Designing a nanobody against a winged helix-turn-helix domain

How does a binder grip a surface whose side chains are mostly polar or charged? Each polar group it buries gives up water and needs a new partner, and nonpolar surface is scarce. Such is the problem at this helix-and-loop site on a winged helix-turn-helix domain-containing protein from Streptosporangium. All structures and binding effects here are computed, and none is measured.

Target sequence: MMVEKTGRPAYLQIVDELRGQIRAGSLQPGAALPSTAQLCERFDVSASVVKAAISVLRTEGLVVGQQGKGVFVRQAPAEPSEPVAPEMASEILEQLTQMRHSLKQMGDRLSALEAAVFEERG

Starting nanobody: QVQLQESGGGLVQPGGSLRLSCAASGSVSRIVSTGWYRQPPGKQREWVATIYRKGEIVYADSVKGRFAISRDNAKNTVYLQMNDLKPEDTAVYYCNAMMRGGKSWGQGTQVTVSS

This is the structural model for those sequences.
């Protein structure tokens, strides 16, 4: 009945779809993504839109480019086969947790600023 | 400006089959792809399968070989044939149409696989 109205940019829609395919195993680690031309045809968009989508996937760490060979799904990181110093692994996990918490707090503060005077800084 | 209506959900025993339908109306010529997603109880929505306007089809690994997506252009309807159903396939199934500048979702249809 109700159709979701969205203004989400096309390149982010493509990111959402490709991310889903990578996570659901349709695009296996190490596999090549379809070429830019194939993705343009698949999604009926320009090359610049496809390149923007790939850039986001690369920034998210899901794909890697190889000049002259195309874009590939990043291989799964090597599983730690031996325990590395547990204190270092624990510290990294705590830092990641703190970063996630800080990002949430920033999002909440940004939302609160929408109701107040907004400052633009370039 | 595309409206989607899912149908075909229900209760089925493990190993059984169902066929879901997603009928599109409105500006259907703008559809770039139609996909199926599902949301299992208490979990996040996950992608299942997509058929693109030019006929390319992709499936999630968890359903490959058991589910088949197809399209009837005369009826503007996309189907999801679900075979060899397992309890983990229990979810609300949504169809989604991707268009330039937007996407549309159906209301969902419940699929329950239980003895």
């Amino acid at each position: 009945m109700m159709v979701e109205k969205t203004g989400r940019p096309a390149y982010l829609q493509i990111v959402d779809e490709l991310r889903g395919q990578i996570r659901a195993g349709s695009l296996q680690p190490g596999a090549a993504l379809p070429s830019t031309a194939q993705l343009c045809e698949r999604f009926d968009v320009s090359a610049s839109v496809v390149k923007a989508a790939i850039s986001v996937l690369r920034t998210e760490g899901l794909v890697v480019g190889q000049q002259g060979k195309g874009v590939f799904v990043r291989q799964a990181p090597a599983e730690p086969s031996e325990p590395v110093a547990p204190e270092m692994a624990s510290e990294i996990l705590e830092q990641l947790t703190q970063m996630r918490h800080s990002l949430k707090q920033m999002g909440d503060r940004l939302s609160a600023l929408e109701a107040a005077v907004f400052e633009e800084r370039g | 400006q595309v409206q989607l209506q899912e149908s075909g959900g229900g209760l089925v025993q493990p190993g059984g089959s169902l066929r879901l339908s997603c009928a599109a109306s409105g500006s259907v010529s703008r559809i770039v792809s139609t996909g199926w997603y599902r949301q299992p109880p208490g979990k996040q929505r996950e992608w299942v399968a997509t058929i693109y306007r030019k006929g390319e089809i992709v499936y999630a690994d968890s359903v490959k070989g058991r589910f088949a997506i197809s399209r009837d252009n005369a009826k503007n309807t996309v189907y999801l044939q679900m075979n060899d159903l397992k309890p983990e396939d229990t979810a609300v199934y949504y169809c989604n149409a991707m268009m330039r500048g937007g996407k549309s979702w159906g209301q969902g249809t419940q699929v329950t696989v239980s003895s």

Numbering runs sequentially along each chain rather than following an antibody scheme. Substitutions are always in the binder, and each round modifies the working design, the best so far.

Round 1. V32I+T50S alters CDR1, where Val32 rests on target Phe43, and CDR2, where Thr50 grazes target Glu17. Versus the starting design, the pair is predicted to bind better and is carried forward. Ile32 still packs on Phe43, Ser50 hydrogen-bonds to Glu17, and the backbones of binder Met99 and Arg100 gain hydrogen bonds to target Gln13. This round alone cannot divide the credit between the substitutions.

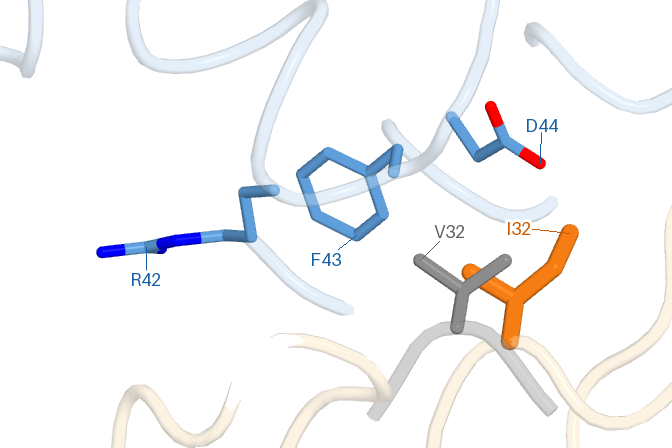
V32I beside target Arg42, Phe43 and Asp44, with the old side chain gray, the new one orange and target residues blue. Dashes in these pictures mark polar contacts in a single prediction; some don't hold up in repeat predictions, and the text doesn't count them.

Round 2. V58Y replaces a CDR2 valine that only brushes target Gln21, Ser26 and Arg42. Following this substitution, the binder is predicted to bind far more weakly, so Val58 stays. No reliable pose emerges. A lightly touching residue need not have room around it, and the ring may be too large.

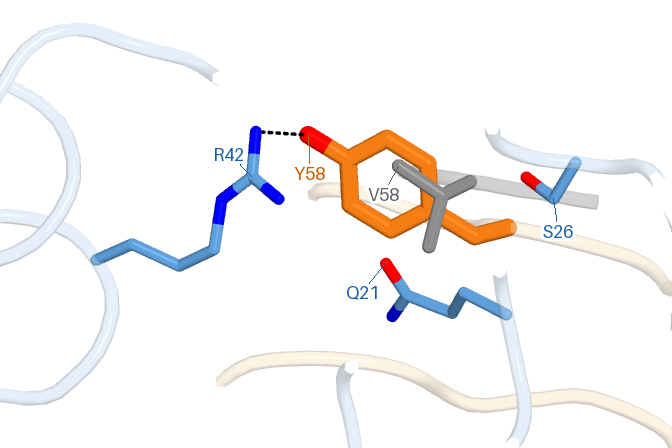
V58Y with target Gln21, Ser26 and Arg42.

Round 3. E56Y replaces the CDR2 glutamate that forms a salt bridge with target Arg42. The modeled complex suggests that this greatly loosens binding, and Glu56 is kept. Tyr56 packs on Arg42 and hydrogen-bonds to target Glu41, but these contacts apparently cannot make up for the lost charge pair.

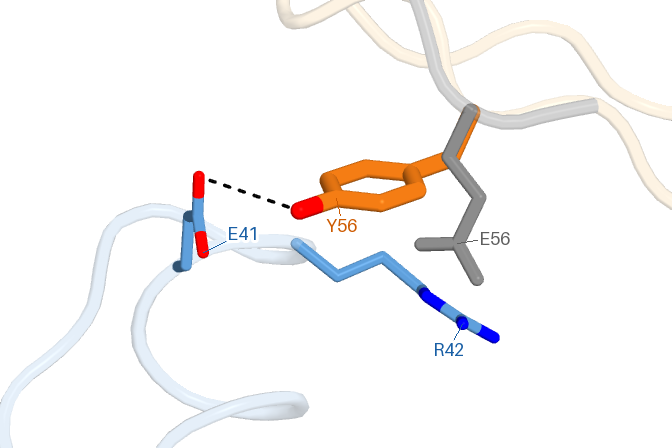
E56Y with target Glu41 and Arg42.

Round 4. G102H adds a side chain in CDR3, where Gly102 scarcely meets target Arg8 and Gln13. Versus the working design, it is predicted to bind better and is adopted. The backbones of His102 and binder Gly101 now hydrogen-bond to Gln13, while that of Arg100 lets go, and Gly101 also pairs with the Arg8 backbone. Since the gains involve main-chain atoms, histidine may act by favoring a useful loop shape.

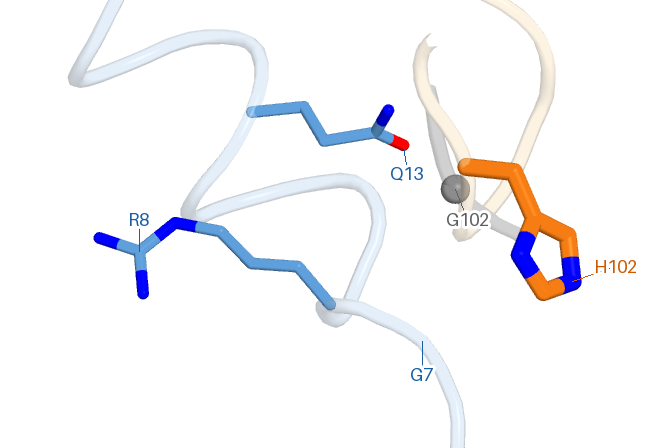
G102H with target Gly7, Arg8 and Gln13.

Round 5. Y52W replaces a CDR2 tyrosine that hydrogen-bonds to target Glu17 and Gln21 and packs against Arg42 and Phe43. Following Y52W, predicted binding is much weaker, so Tyr52 remains. The variant has no dependable placement. Tryptophan is aromatic but bulkier and lacks the hydroxyl, so it probably cannot serve the polar and packing partners together.

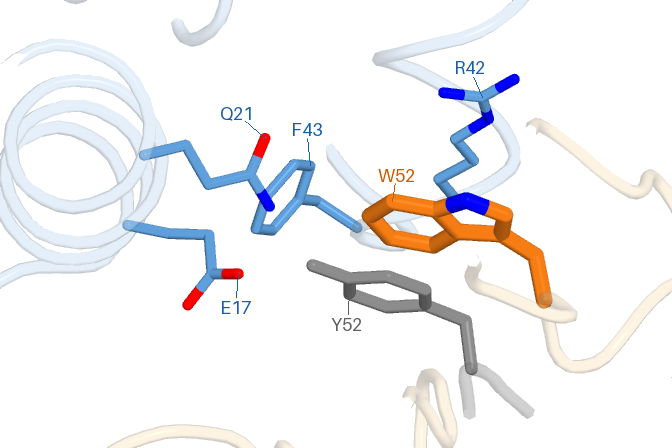
Y52W with target Glu17, Gln21, Arg42 and Phe43.

Round 6. Y52N+R100Q changes that same tyrosine and CDR3's Arg100, which engages target Asp44 through a salt bridge and a hydrogen bond to its backbone. Modeling suggests that the pair loosens binding sharply, and it is dropped. No convincing complex forms. Asparagine lacks the ring's reach and glutamine lacks the charge, and either loss could be responsible.

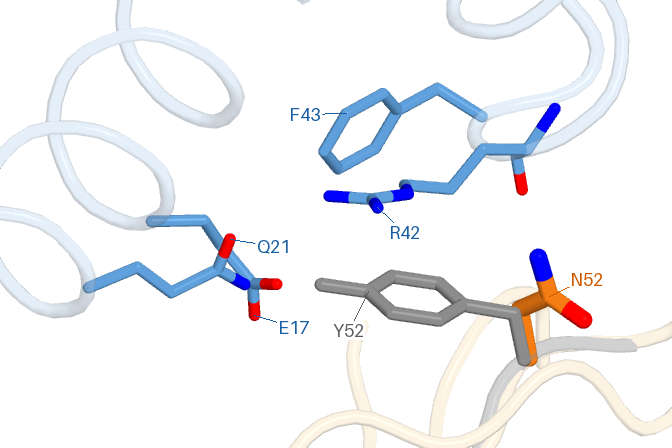
Y52N, with the variant laid onto the earlier design's pose, beside target Glu17, Gln21, Arg42 and Phe43.

Round 7. M98R replaces the CDR3 methionine lying against target Gln13, Glu17 and Phe43. Versus the working design, it is predicted to bind far worse and is set aside. Its pose is uncertain. Although nearby Glu17 is acidic, this spot may call for neutral packing, and burying a charge is costly unless it is well paired.

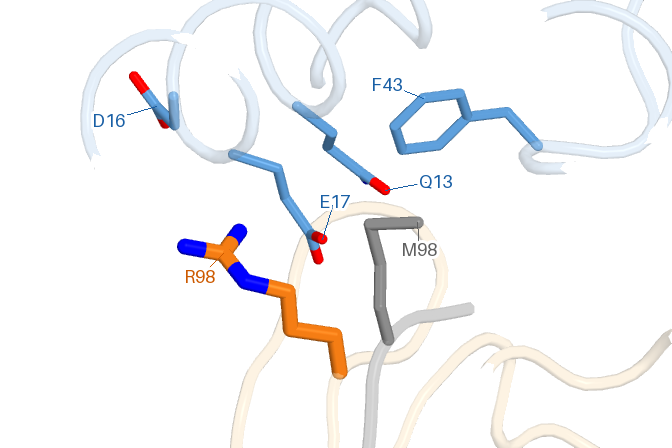
M98R with target Gln13, Asp16, Glu17 and Phe43.

Round 8. S33G removes a CDR1 side chain that, in the working design, only skims target Glu17. Following S33G, the binder is expected to bind more weakly, so Ser33 stays. Gly33 makes no consistent contact. The serine hydrogen-bonds to Glu17 in the starting design, so an occasional bond may be lost, and glycine may also slacken the loop.

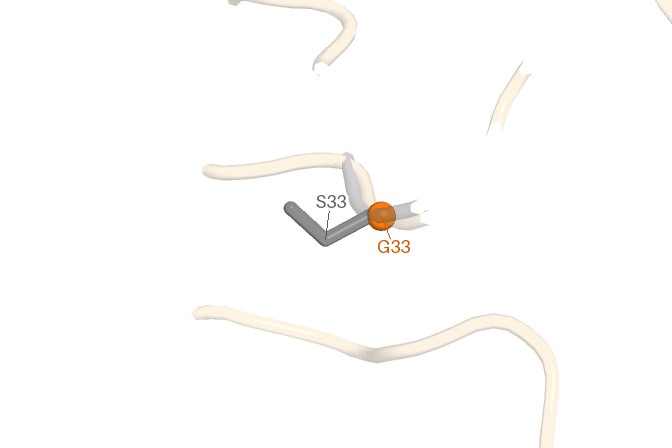
S33G, with the old binder laid onto the new pose and no target residue near enough to draw.

Round 9. K54S shortens a CDR2 lysine that packs on target Glu41. The modeled complex suggests looser binding, and Lys54 is retained. Ser54 has no lasting contact with the target. It is probably too short, and it also removes a positive charge beside an acidic residue.

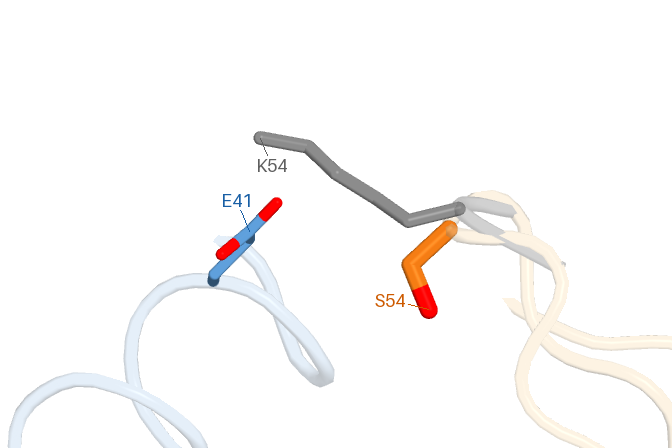
K54S near target Glu41, with the old binder laid onto the new pose.

Round 10. M98I puts a branched hydrocarbon in place of the methionine on target Gln13, Glu17 and Phe43. Versus the working design, predicted binding is far worse, so Met98 stays. The variant finds no trustworthy pose. Being nonpolar is evidently not enough: isoleucine is shorter and branches near the backbone, whereas methionine can bend to fit.

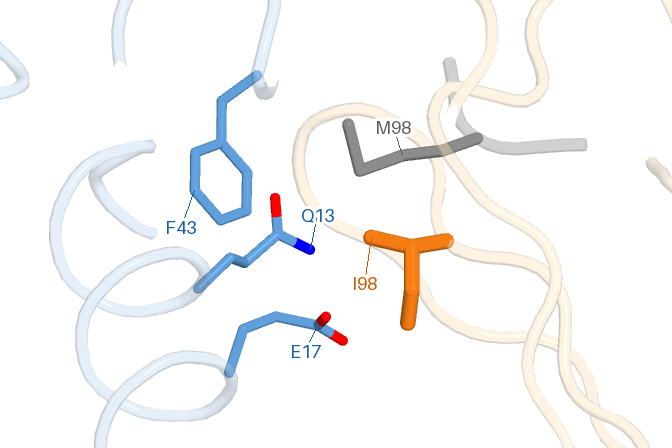
M98I with target Gln13, Glu17 and Phe43.

Round 11. M98Y offers the same target residues, Gln13, Glu17 and Phe43, an aromatic ring. Following M98Y, the binder is predicted to bind much more weakly, and the change is discarded. Tyr98 packs on Gln13 and Phe43 but loses Glu17. Taken with arginine and isoleucine, this suggests a space suited to a slender, flexible, uncharged chain.

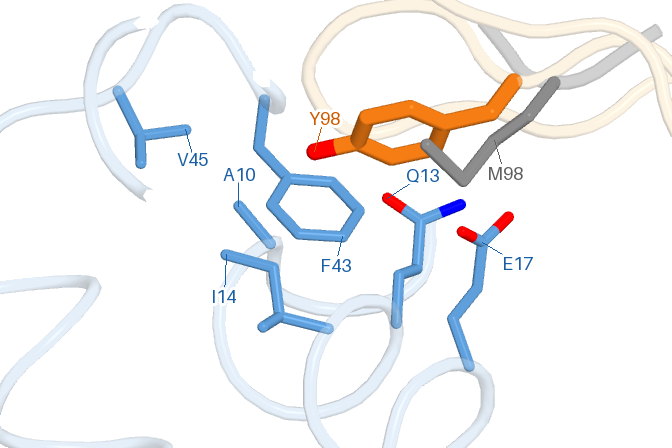
M98Y with target Ala10, Gln13, Ile14, Glu17, Phe43 and Val45.

Round 12. I32V returns the CDR1 residue on target Phe43 to valine, leaving Ser50 in place. Modeling suggests that this loosens binding, so Ile32 is kept. Val32 still touches Phe43 and binder Lys103 now packs on target Gln13, but the backbones of Met99 and Gly101 lose their hydrogen bonds to Gln13. This isolates a benefit of isoleucine, whose extra carbon may help position CDR3.

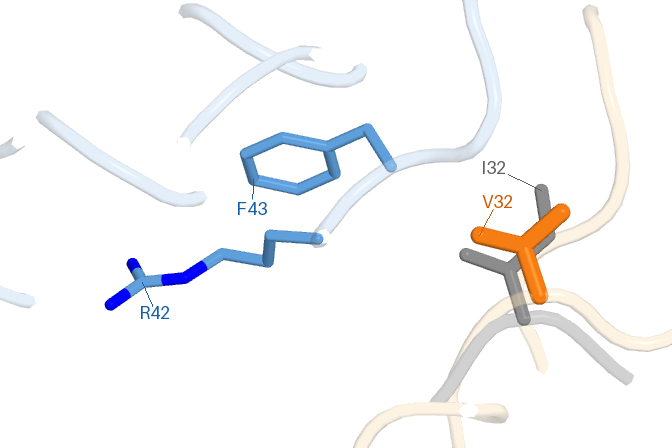
I32V with target Arg42 and Phe43.

Round 13. I32L+Y52F reshapes the side chain on target Phe43 and removes the hydroxyl from the tyrosine that bonds to target Glu17 and Gln21. Versus the working design, the pair is predicted to bind far worse and is not kept. No pose is well supported. Losing the hydroxyl is a plausible cause, but leucine's different branching could matter too.

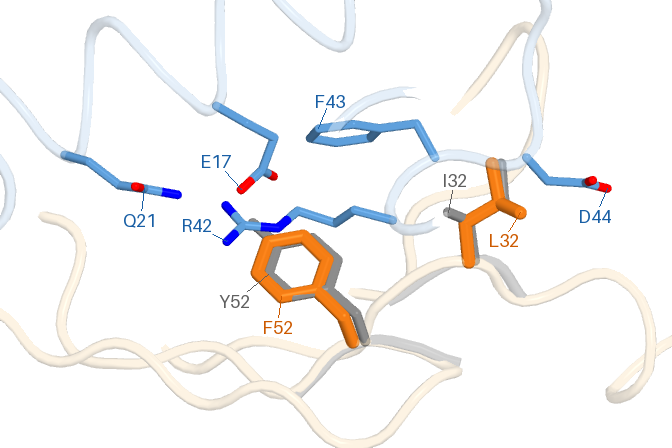
I32L+Y52F with target Glu17, Gln21, Arg42, Phe43 and Asp44.

Round 14. Y59I changes a CDR2 residue whose backbone hydrogen-bonds to target Ser26. Following Y59I, computed binding is weaker, so Tyr59 remains. Ile59 only grazes Ser26, although binder Val58 now packs on target Gln21. A side chain can influence its own backbone, and isoleucine may shift the strand enough to break the bond.

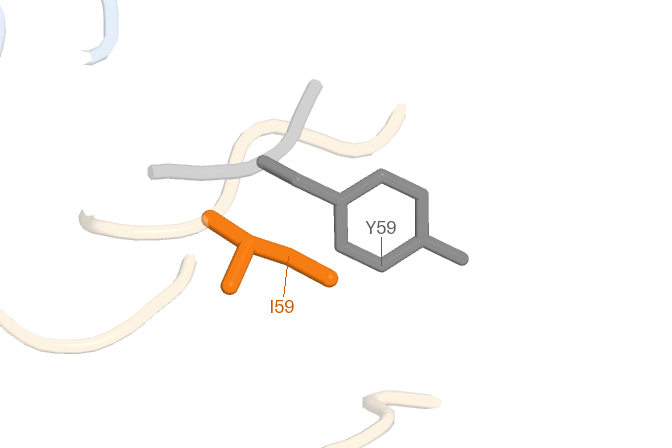
Y59I, with no target residue near enough to draw.

Round 15. R100L+G101L replaces the CDR3 arginine paired with target Asp44 and the glycine whose backbone bonds to target Arg8 and Gln13. The modeled complex suggests that the pair loosens binding, and it is left behind. The Leu100 backbone bonds to target Ala10 and Gln13, Leu101 keeps only the Arg8 bond, and binder Ser33 regains its bond to Glu17. The lost Asp44 contacts may outweigh the gains, though the cost of replacing glycine cannot be separated out.

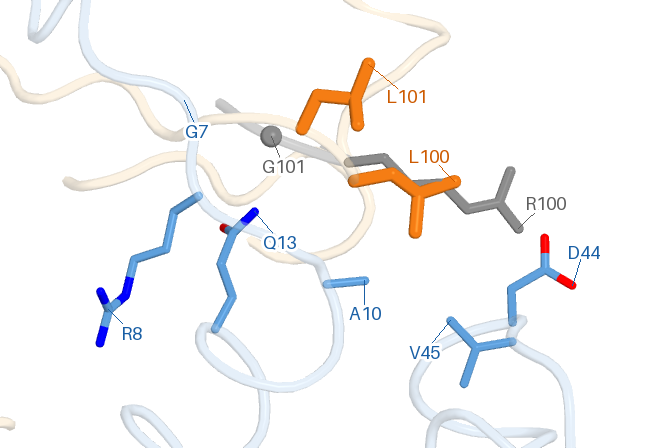
R100L+G101L with target Gly7, Arg8, Ala10, Gln13, Asp44 and Val45.

Round 16. K103N replaces a CDR3 lysine in marginal contact with target Gln13 and Asp16. Versus the working design, it is predicted to bind better and is carried forward. Asn103 hydrogen-bonds to Gln13, and binder Ser33 bonds to target Glu17. A short amide, able to donate and accept hydrogen bonds, probably suits the glutamine better than a long, mobile lysine does.

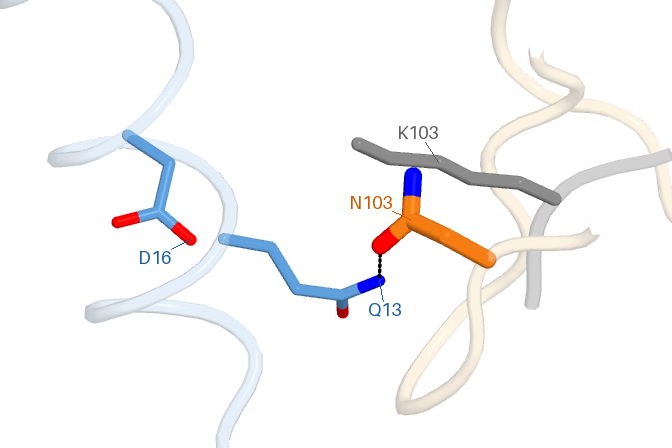
K103N with target Gln13 and Asp16.

The best design overall carries V32I+T50S+G102H+K103N. It is predicted to bind far better than the starting nanobody, with a confidently modeled interface.

Final sequence: QVQLQESGGGLVQPGGSLRLSCAASGSVSRIISTGWYRQPPGKQREWVASIYRKGEIVYADSVKGRFAISRDNAKNTVYLQMNDLKPEDTAVYYCNAMMRGHNSWGQGTQVTVSS

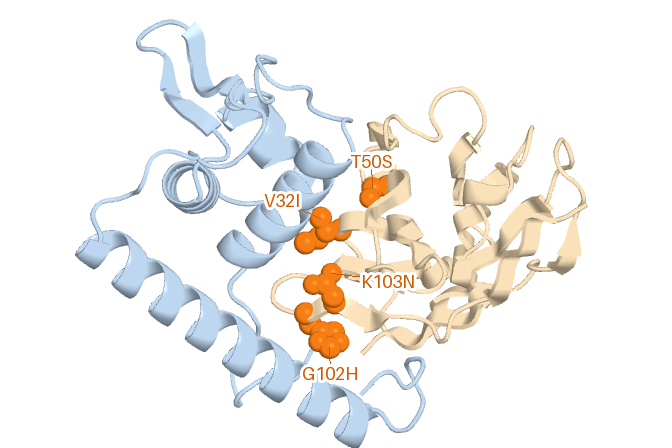
The whole final complex, with the target pale blue, the binder pale orange and side chains that differ from the start as orange spheres.

For this target, the predictions favor a closely fitted core around its Phe43 and Glu17. On the binder, that means isoleucine over valine at 32, flexible methionine at 98, serine at 33, and tyrosine at 52, whose ring packs while its hydroxyl bonds. Ser50 is never tested alone, and its bond to Glu17 is not among the final contacts.

Around that core, the predictions favor complementary charges: binder Glu56 for target Arg42, Lys54 beside Glu41, and Arg53 and Arg100 at Asp44, where in the final model Arg53 makes the salt bridge and Arg100 bonds to the backbone. Target Gln13 is best served by the CDR3 backbone, with histidine at 102 and a short amide at 103. Binder Trp47, Tyr59 and Asp61 meet the target stretch from Gln21 to Ser26, though of these only Tyr59 is varied.

The predictions argue against larger rings at 52 and 58, against charged, branched or aromatic replacements at 98, against trimming 33 or 54, and against giving up a salt bridge for extra packing.